# Designing a minibinder for a SWIM-type domain-containing protein

The target is a bacterial SWIM-type domain-containing protein.

Target sequence: MDYGMIGKIEKAKIYAAERDERIHFQSLQVSILGENDATHQVKYDDGHWDCDCNYFVSHQVCSHTMAMERILGSMVELGVPA

Starting binder: DNDGFEVEIEIDMKGWSLEEQAAAYLALIENTDSILKNDKDLSDEQRRLVKALKKAFAKKYDRVAAKIKAEES

Backbone model:
């Protein structure tokens, strides 16, 4: 790779390897079109998860937010109710 | 393909450099890979979702990497 490509792409690889310390997401949203044409919105904002599925409305956690939390790992704050 | 899930992802990366954006998508791809290989407790539905997310993260990474290459050419 040339100097420019090694510089930014290589920095990205280093930064990803140090994700626990360097990468922190503020907010994100995922739209999921699942089986039977169901659509769900999963949102994260500054420690708070939201999902429009019925289980989340009732329990404030669901399979969708749990999967997303596992994927994001240390790059988000865990939502702990006050 | 009709593998059960289609996903659209929006992550707030306002003000992030291209290399920071690329790093985020690489980290997400690597985390999804690790989950798919090592996590025995995923439901079948969660596994399909993680696979769909990995594809979407990879697509996002490719777009950012292309921008980096265009700027550095």
């Amino acid at each position: 790779m040339d100097y420019g490509m090694i510089g930014k792409i290589e920095k990205a690889k280093i930064y990803a390897a140090e994700r626990d310390e360097r990468i922190h997401f503020q907010s994100l949203q995922v739209s999921i079109l699942g089986e039977n044409d169901a659509t769900h919105q999963v949102k994260y904002d500054d420690g708070h998860w939201d999902c429009d599925c019925n289980y989340f409305v009732s329990h404030q956690v669901c399979s969708h937010t749990m999967a997303m939390e596992r994927i994001l790992g240390s790059m988000v704050e865990l939502g702990v109710p006050a | 393909d009709n593998d059960g899930f289609e996903v659209e992802i929006e992550i707030d990366m306002k003000g992030w450099s291209l290399e920071e954006q690329a790093a985020a998508y690489l980290a997400l791809i690597e985390n999804t890979d690790s989950i798919l290989k090592n996590d025995k407790d995923l439901s079948d539905e969660q596994r399909r979702l993680v696979k769909a997310l990995k594809k979407a993260f990879a697509k996002k990474y490719d777009r950012v990497a292309a921008k980096i290459k265009a700027e550095e050419s």

All structures and binding effects here are computed, not measured.

## Round 1

Binder A23 rests against target A12, Y15 and A16, binder D39 forms a salt bridge with target R70, and binder R48 has no steady partner. Which way does affinity move with A23->V, D39->E and R48->L?

Sharply downward, in the prediction. E39 keeps the salt bridge, L48 remains unengaged, and V23 also reaches target I23. Valine may crowd the target's helix, but this round cannot separate the replacements.

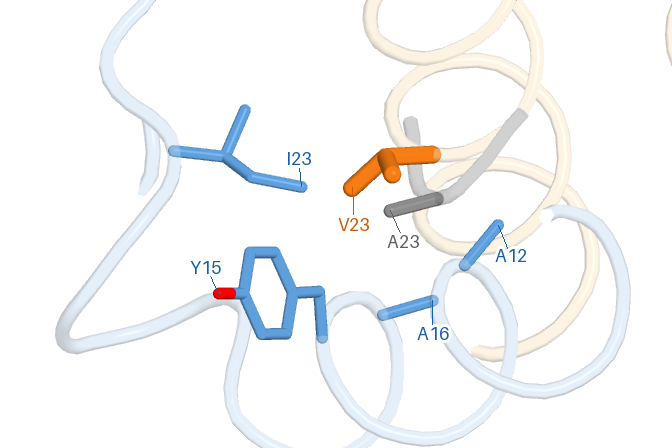
A23->V beside target A12, Y15, A16 and I23, with the old side chain gray, the new one orange and target residues blue. Only one of the repeated predictions is pictured each time, with dashes for its possible hydrogen bonds; the text counts only contacts that most of the models share.

## Round 2

Binder L28, in the first helix, lies against target F25 and M75. L28->Y: keep or toss?

Toss; predicted binding is far worse. Tyrosine also meets target I71 and L72, but hydrogen bonds to target S27, R19 and S63 disappear. The larger ring probably pushes the surfaces out of alignment.

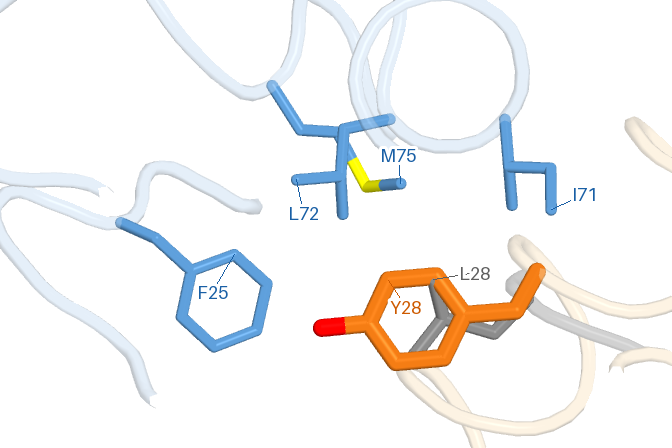
L28->Y with target F25, I71, L72 and M75.

## Round 3

Binder E6 pairs backbones with target L33, binder M13 grazes target F25, and binder L26 touches target A12 and K13. Are E6->D, M13->D and L26->F predicted to improve on the working design?

No, they are a large step backward. D6 keeps the pairing, D13 loses touch with the target, and F26 shifts to target K13 and A16. A charge near a hydrophobic patch could be costly, though no replacement is tested alone.

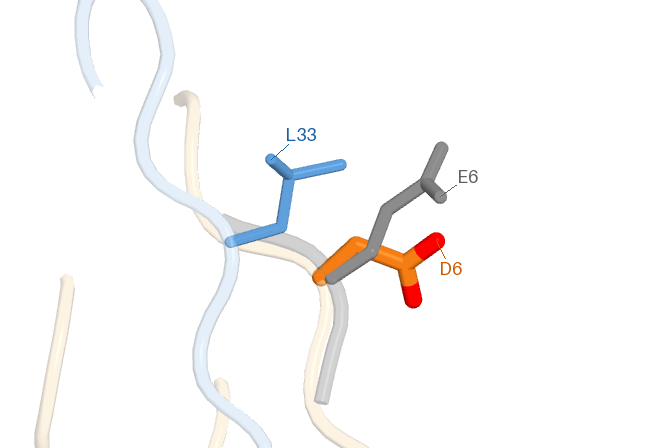
E6->D with target L33.

## Round 4

Binder L28 still sits against target F25 and M75. Does L28->H leave binding unchanged?

No, predicted binding falls steeply. Histidine adds target L72, but hydrogen bonds to target R19 and S63 vanish, as with tyrosine. This greasy site seems to suit leucine better than a rigid ring bearing polar atoms.

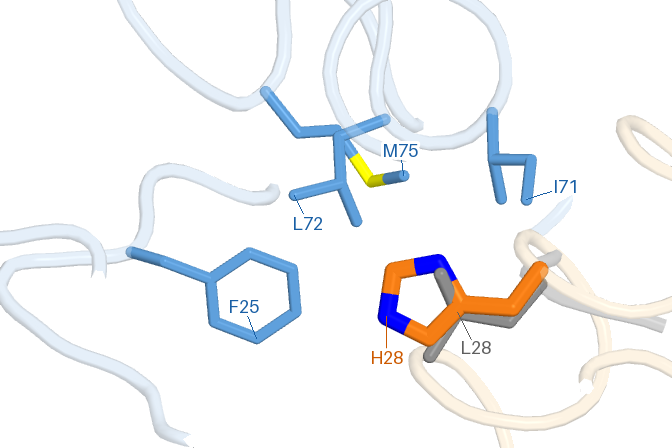
L28->H with target F25, I71, L72 and M75.

## Round 5

Binder L49, in the second helix, contacts target I32 and H64. Does L49->M bring a gain in affinity?

No, predicted affinity is about the same, and leucine stays. Methionine extends to target A67 and M68, while binder L53 lets go of M68, so the changes may cancel.

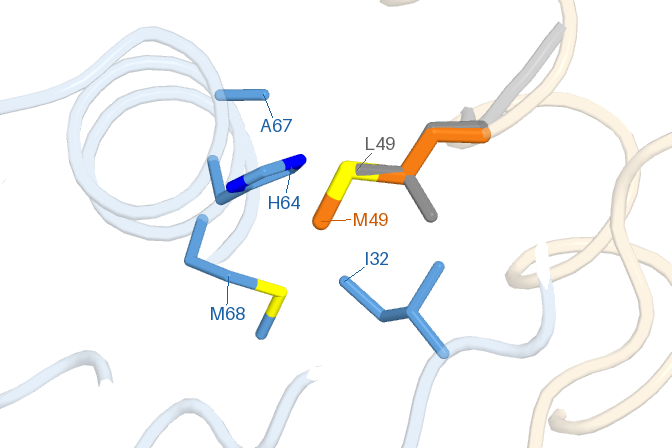
L49->M with target I32, H64, A67 and M68.

## Round 6

V7, in the binder's first strand, leans on target I32. What does V7->F do to binding?

It weakens predicted binding. Despite its size, phenylalanine only brushes target S31, I32 and L33. The ring is probably too bulky to settle where the strands meet.

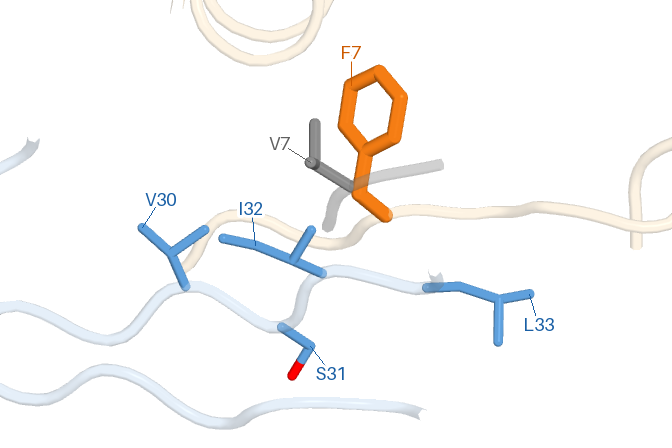
V7->F with target V30, S31, I32 and L33.

## Round 7

Binder F5, in the loop before that strand, touches target I32 and G34. Where does F5->M take the affinity?

Upward, by prediction, so M5 joins the working design. Methionine keeps only the contact with target I32. Its flexibility may make for an easier fit, but the contacts alone do not explain the gain.

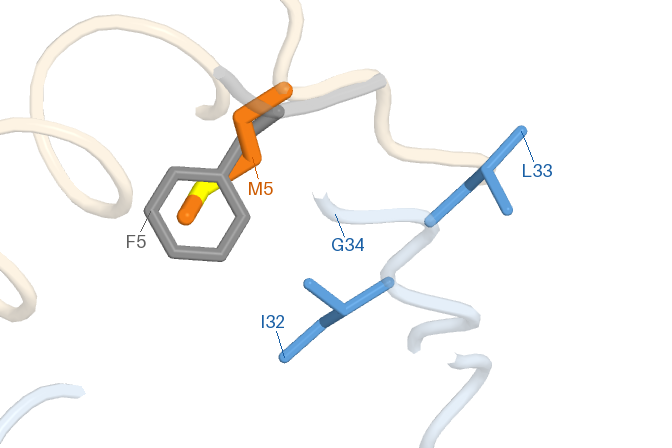
F5->M with target I32, L33 and G34.

## Round 8

With M5 in place, binder L49 still meets target I32 and H64. Is L49->M one to keep or toss now?

Either; predicted binding hardly moves, and leucine is retained. Methionine again gains target A67 and M68 as binder L53 loses M68, which suggests the same even trade.

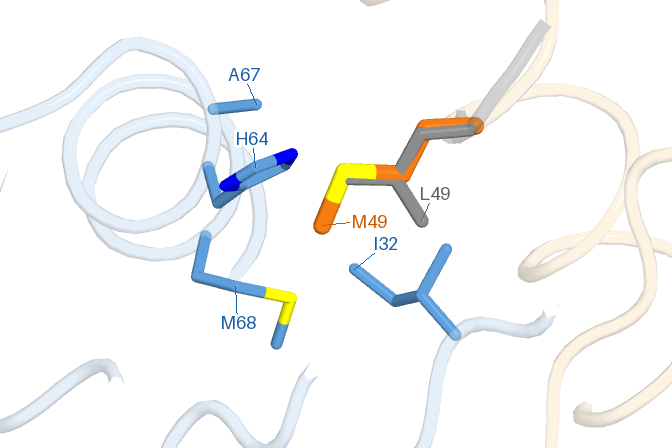
L49->M with target I32, H64, A67 and M68.

## Round 9

Binder E6 pairs with the backbone of target L33, binder V7 contacts target V30 and I32, and binder V50 touches target I71. Are E6->K, V7->A and V50->T predicted to be an improvement?

Yes, and all three enter the working design. K6 and T50 keep their predecessors' contacts, while A7 only skims target V30 and S31. Binder L28 gains target L72, and binder E45 gains a hydrogen bond to target S63. A smaller residue at position 7 may let the binder settle better, but the credit belongs to the set.

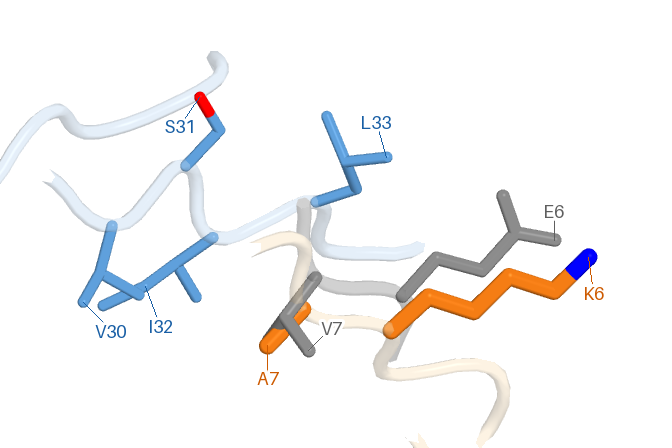
E6->K and V7->A with target V30, S31, I32 and L33.

## Round 10

Binder I9 rests on target V30, binder E20 lies against target Y15, and binder E71 forms a salt bridge with target K8. Do I9->K, E20->N and E71->Y leave binding unchanged?

No, predicted binding drops sharply. K9 and N20 make only glancing contacts, and the salt bridge is gone. The strand also slips: binder K6 and E8 lose their backbone partners, while binder E10 and I11 now pair with target V30 and Q29. A charge at hydrophobic position 9 might drive the slip, although the other replacements could contribute.

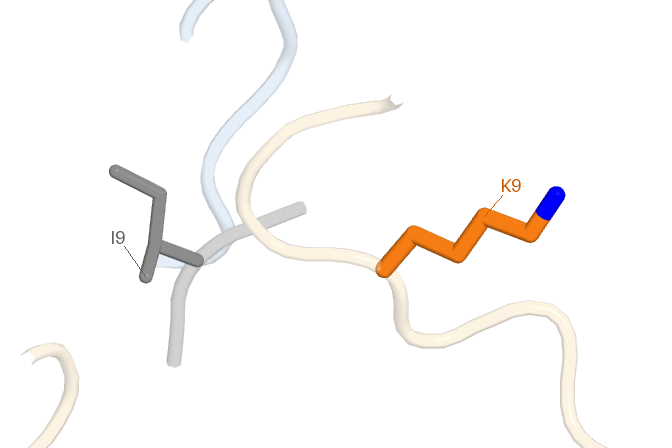
I9->K, with the old binder laid onto the new pose.

## Round 11

Binder D3 grazes target E35. Binder N31 hydrogen-bonds to target R19 and the backbone of target I71, and binder E72 to the backbone of target K8. Do D3->K, N31->W and E72->D raise affinity?

No, they reduce predicted affinity. K3 stays peripheral, and the shorter D72 scarcely reaches target K8. W31 spreads over target R19, G73 and M75 and bonds to the target backbone at R70 and I71, but neither it nor binder A27 now hydrogen-bonds to R19. The polar losses may outweigh the added surface.

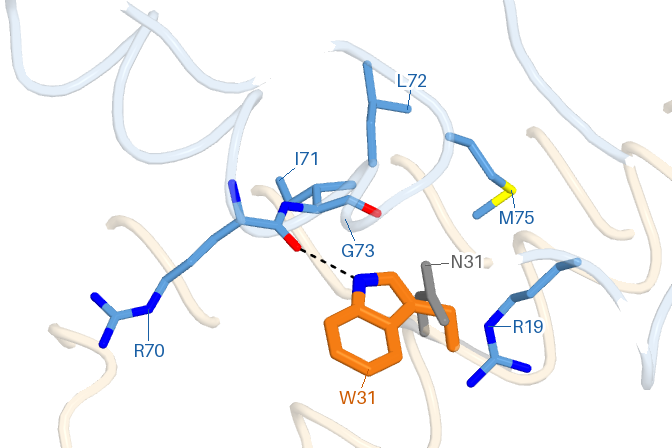
N31->W with target R19, R70, I71, L72, G73 and M75.

## Round 12

Binder I9 sits against target V30 along the paired strands. What does I9->W do to binding?

It greatly weakens predicted binding. Tryptophan keeps target V30 and adds target M68, but binder A23 loses target A16 and binder Q46 loses target S63. The big ring probably acts as a wedge, disturbing both binder helices.

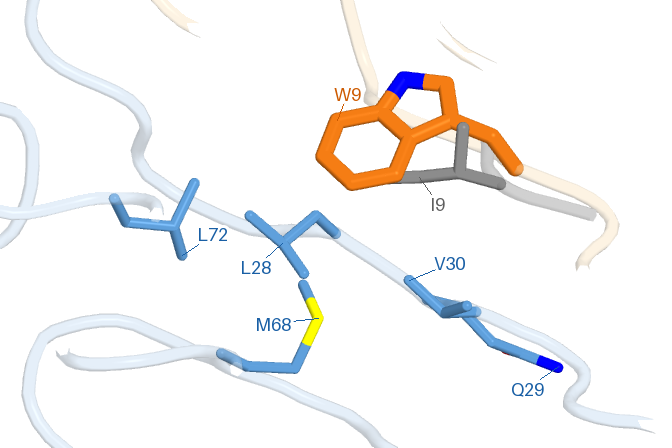
I9->W with target L28, Q29, V30, M68 and L72.

## Round 13

Binder K6 holds target L33 through backbone hydrogen bonding. In which direction does K6->P move affinity?

Downward, in the prediction. The pairing disappears, leaving faint contact with target S31 and L33. Proline has no backbone NH to donate and fits strands poorly, which likely explains why it breaks a pairing that glutamate, aspartate and lysine all support.

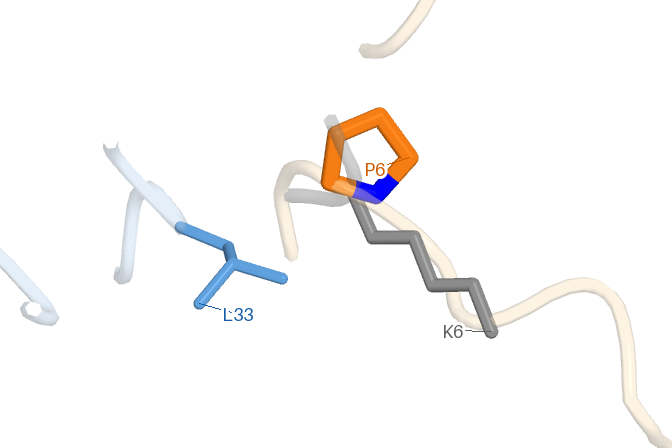
K6->P with target L33.

## Round 14

Binder E45, in the second helix, hydrogen-bonds to target S63 and H64. E45->Q: keep or toss?

Either; predicted binding is about equal, and glutamate stays. Glutamine turns to hydrogen-bond with target E35, apparently swapping one polar attachment for another of similar worth.

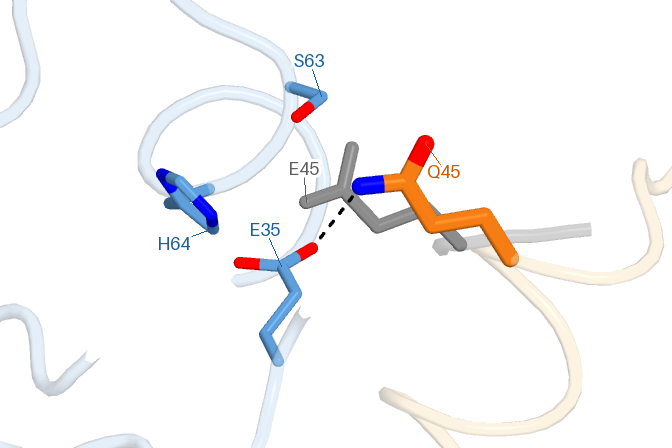
E45->Q with target E35, S63 and H64.

## Round 15

Binder G4 lightly touches target L33, binder A7 skims target V30 and S31, and binder W16, in a loop, covers target I23 and F25. Are G4->L, A7->I and W16->F predicted to beat the working design?

No, they are a step backward. L4 makes only faint contacts and I7 reaches target I32, while F16 gives up target I23. The smaller ring or the added bulk at position 7 could be responsible; neither is isolated.

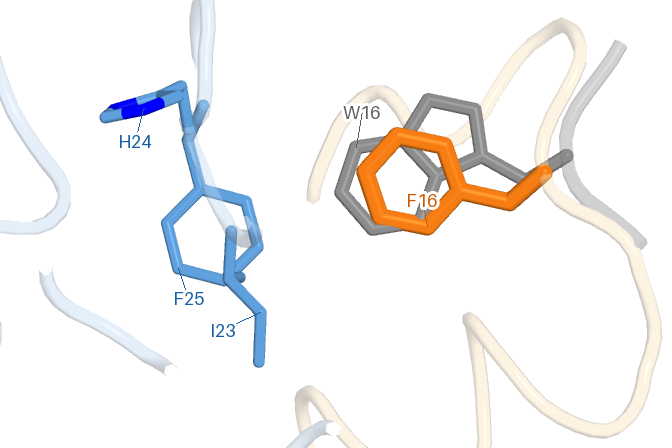
W16->F with target I23, H24 and F25.

## Round 16

Binder L53, in the second helix, contacts target M68. Does L53->M leave binding unchanged?

Yes, the prediction is essentially level, so leucine remains. Methionine adds target V30 and I71, while binder Q46 loses its hydrogen bond to target S63. The site seems to accept either hydrophobic side chain.

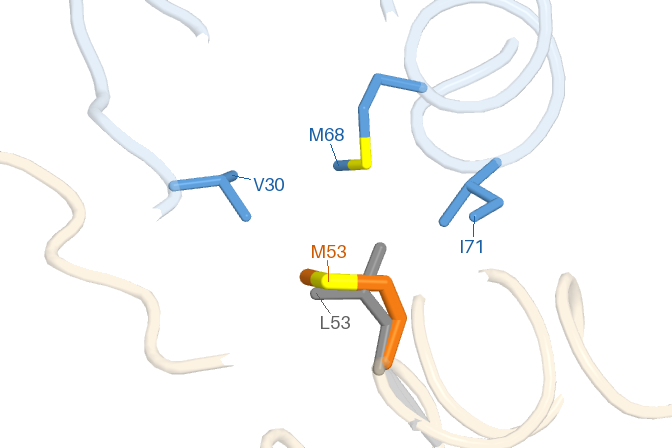
L53->M with target V30, M68 and I71.

## Round 17

Binder A23 nestles against target A12, Y15 and A16, helix to helix. Is A23->V alone a gain-of-affinity replacement?

No, it greatly reduces predicted affinity. Valine reaches target I23, but binder E20 loses target Y15 and binder A27 loses its hydrogen bond to target R19. There is probably too little room for a branched side chain, which could also account for round 1.

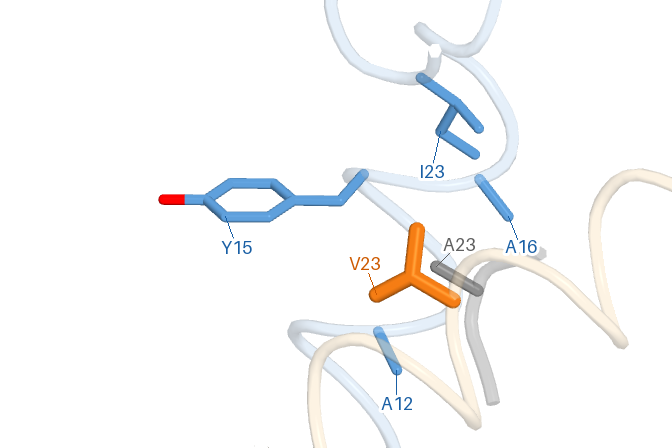
A23->V with target A12, Y15, A16 and I23.

## The final design

The best design is the one from round 9, carrying F5->M, E6->K, V7->A and V50->T. It is predicted to bind far better than the start, with a confidently modelled interface.

Final binder: DNDGMKAEIEIDMKGWSLEEQAAAYLALIENTDSILKNDKDLSDEQRRLTKALKKAFAKKYDRVAAKIKAEES

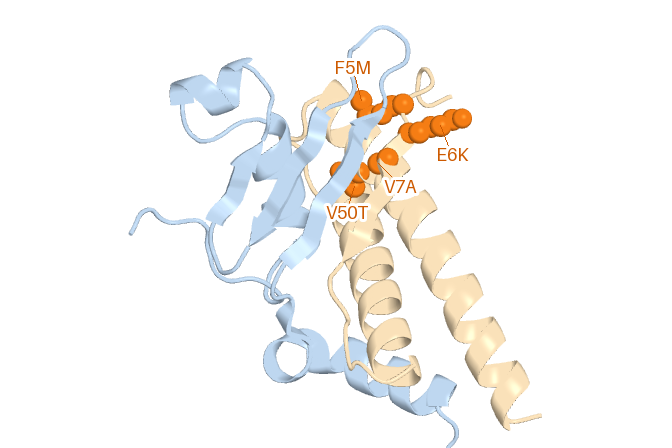
The final complex, with the target pale blue, the binder pale orange and the side chains that differ from the start as orange spheres.

## What this target wants

The predictions favor a binder strand whose positions 6, 8, 10 and 12 pair backbones with target L33, S31, Q29 and S27. They prefer methionine to phenylalanine at binder position 5, and isoleucine to tryptophan at 9. Lysine at 6, alanine at 7 and threonine at 50 are favored as a group.

Elsewhere, they favor hydrophobic side chains sized to their sites: alanine at binder position 23 against the target's helix, leucine at 28 against target F25, L72 and M75, and leucine or methionine at 49 and 53. The best design also keeps binder W16 over target I23 and F25, binder N31 bonded to target R19, and the binder's acidic E30, D39 and E71 opposite target R19, R70 and K8, though none of these was changed alone.

In the binder, the predictions argue against proline at 6, valine at 23, aromatic rings at 7, 9 and 28, and, less certainly, a charge at 9 or 13. Several of the most damaging replacements touch more of the target than the residues they replace, so a snug fit appears to matter more than extra contact.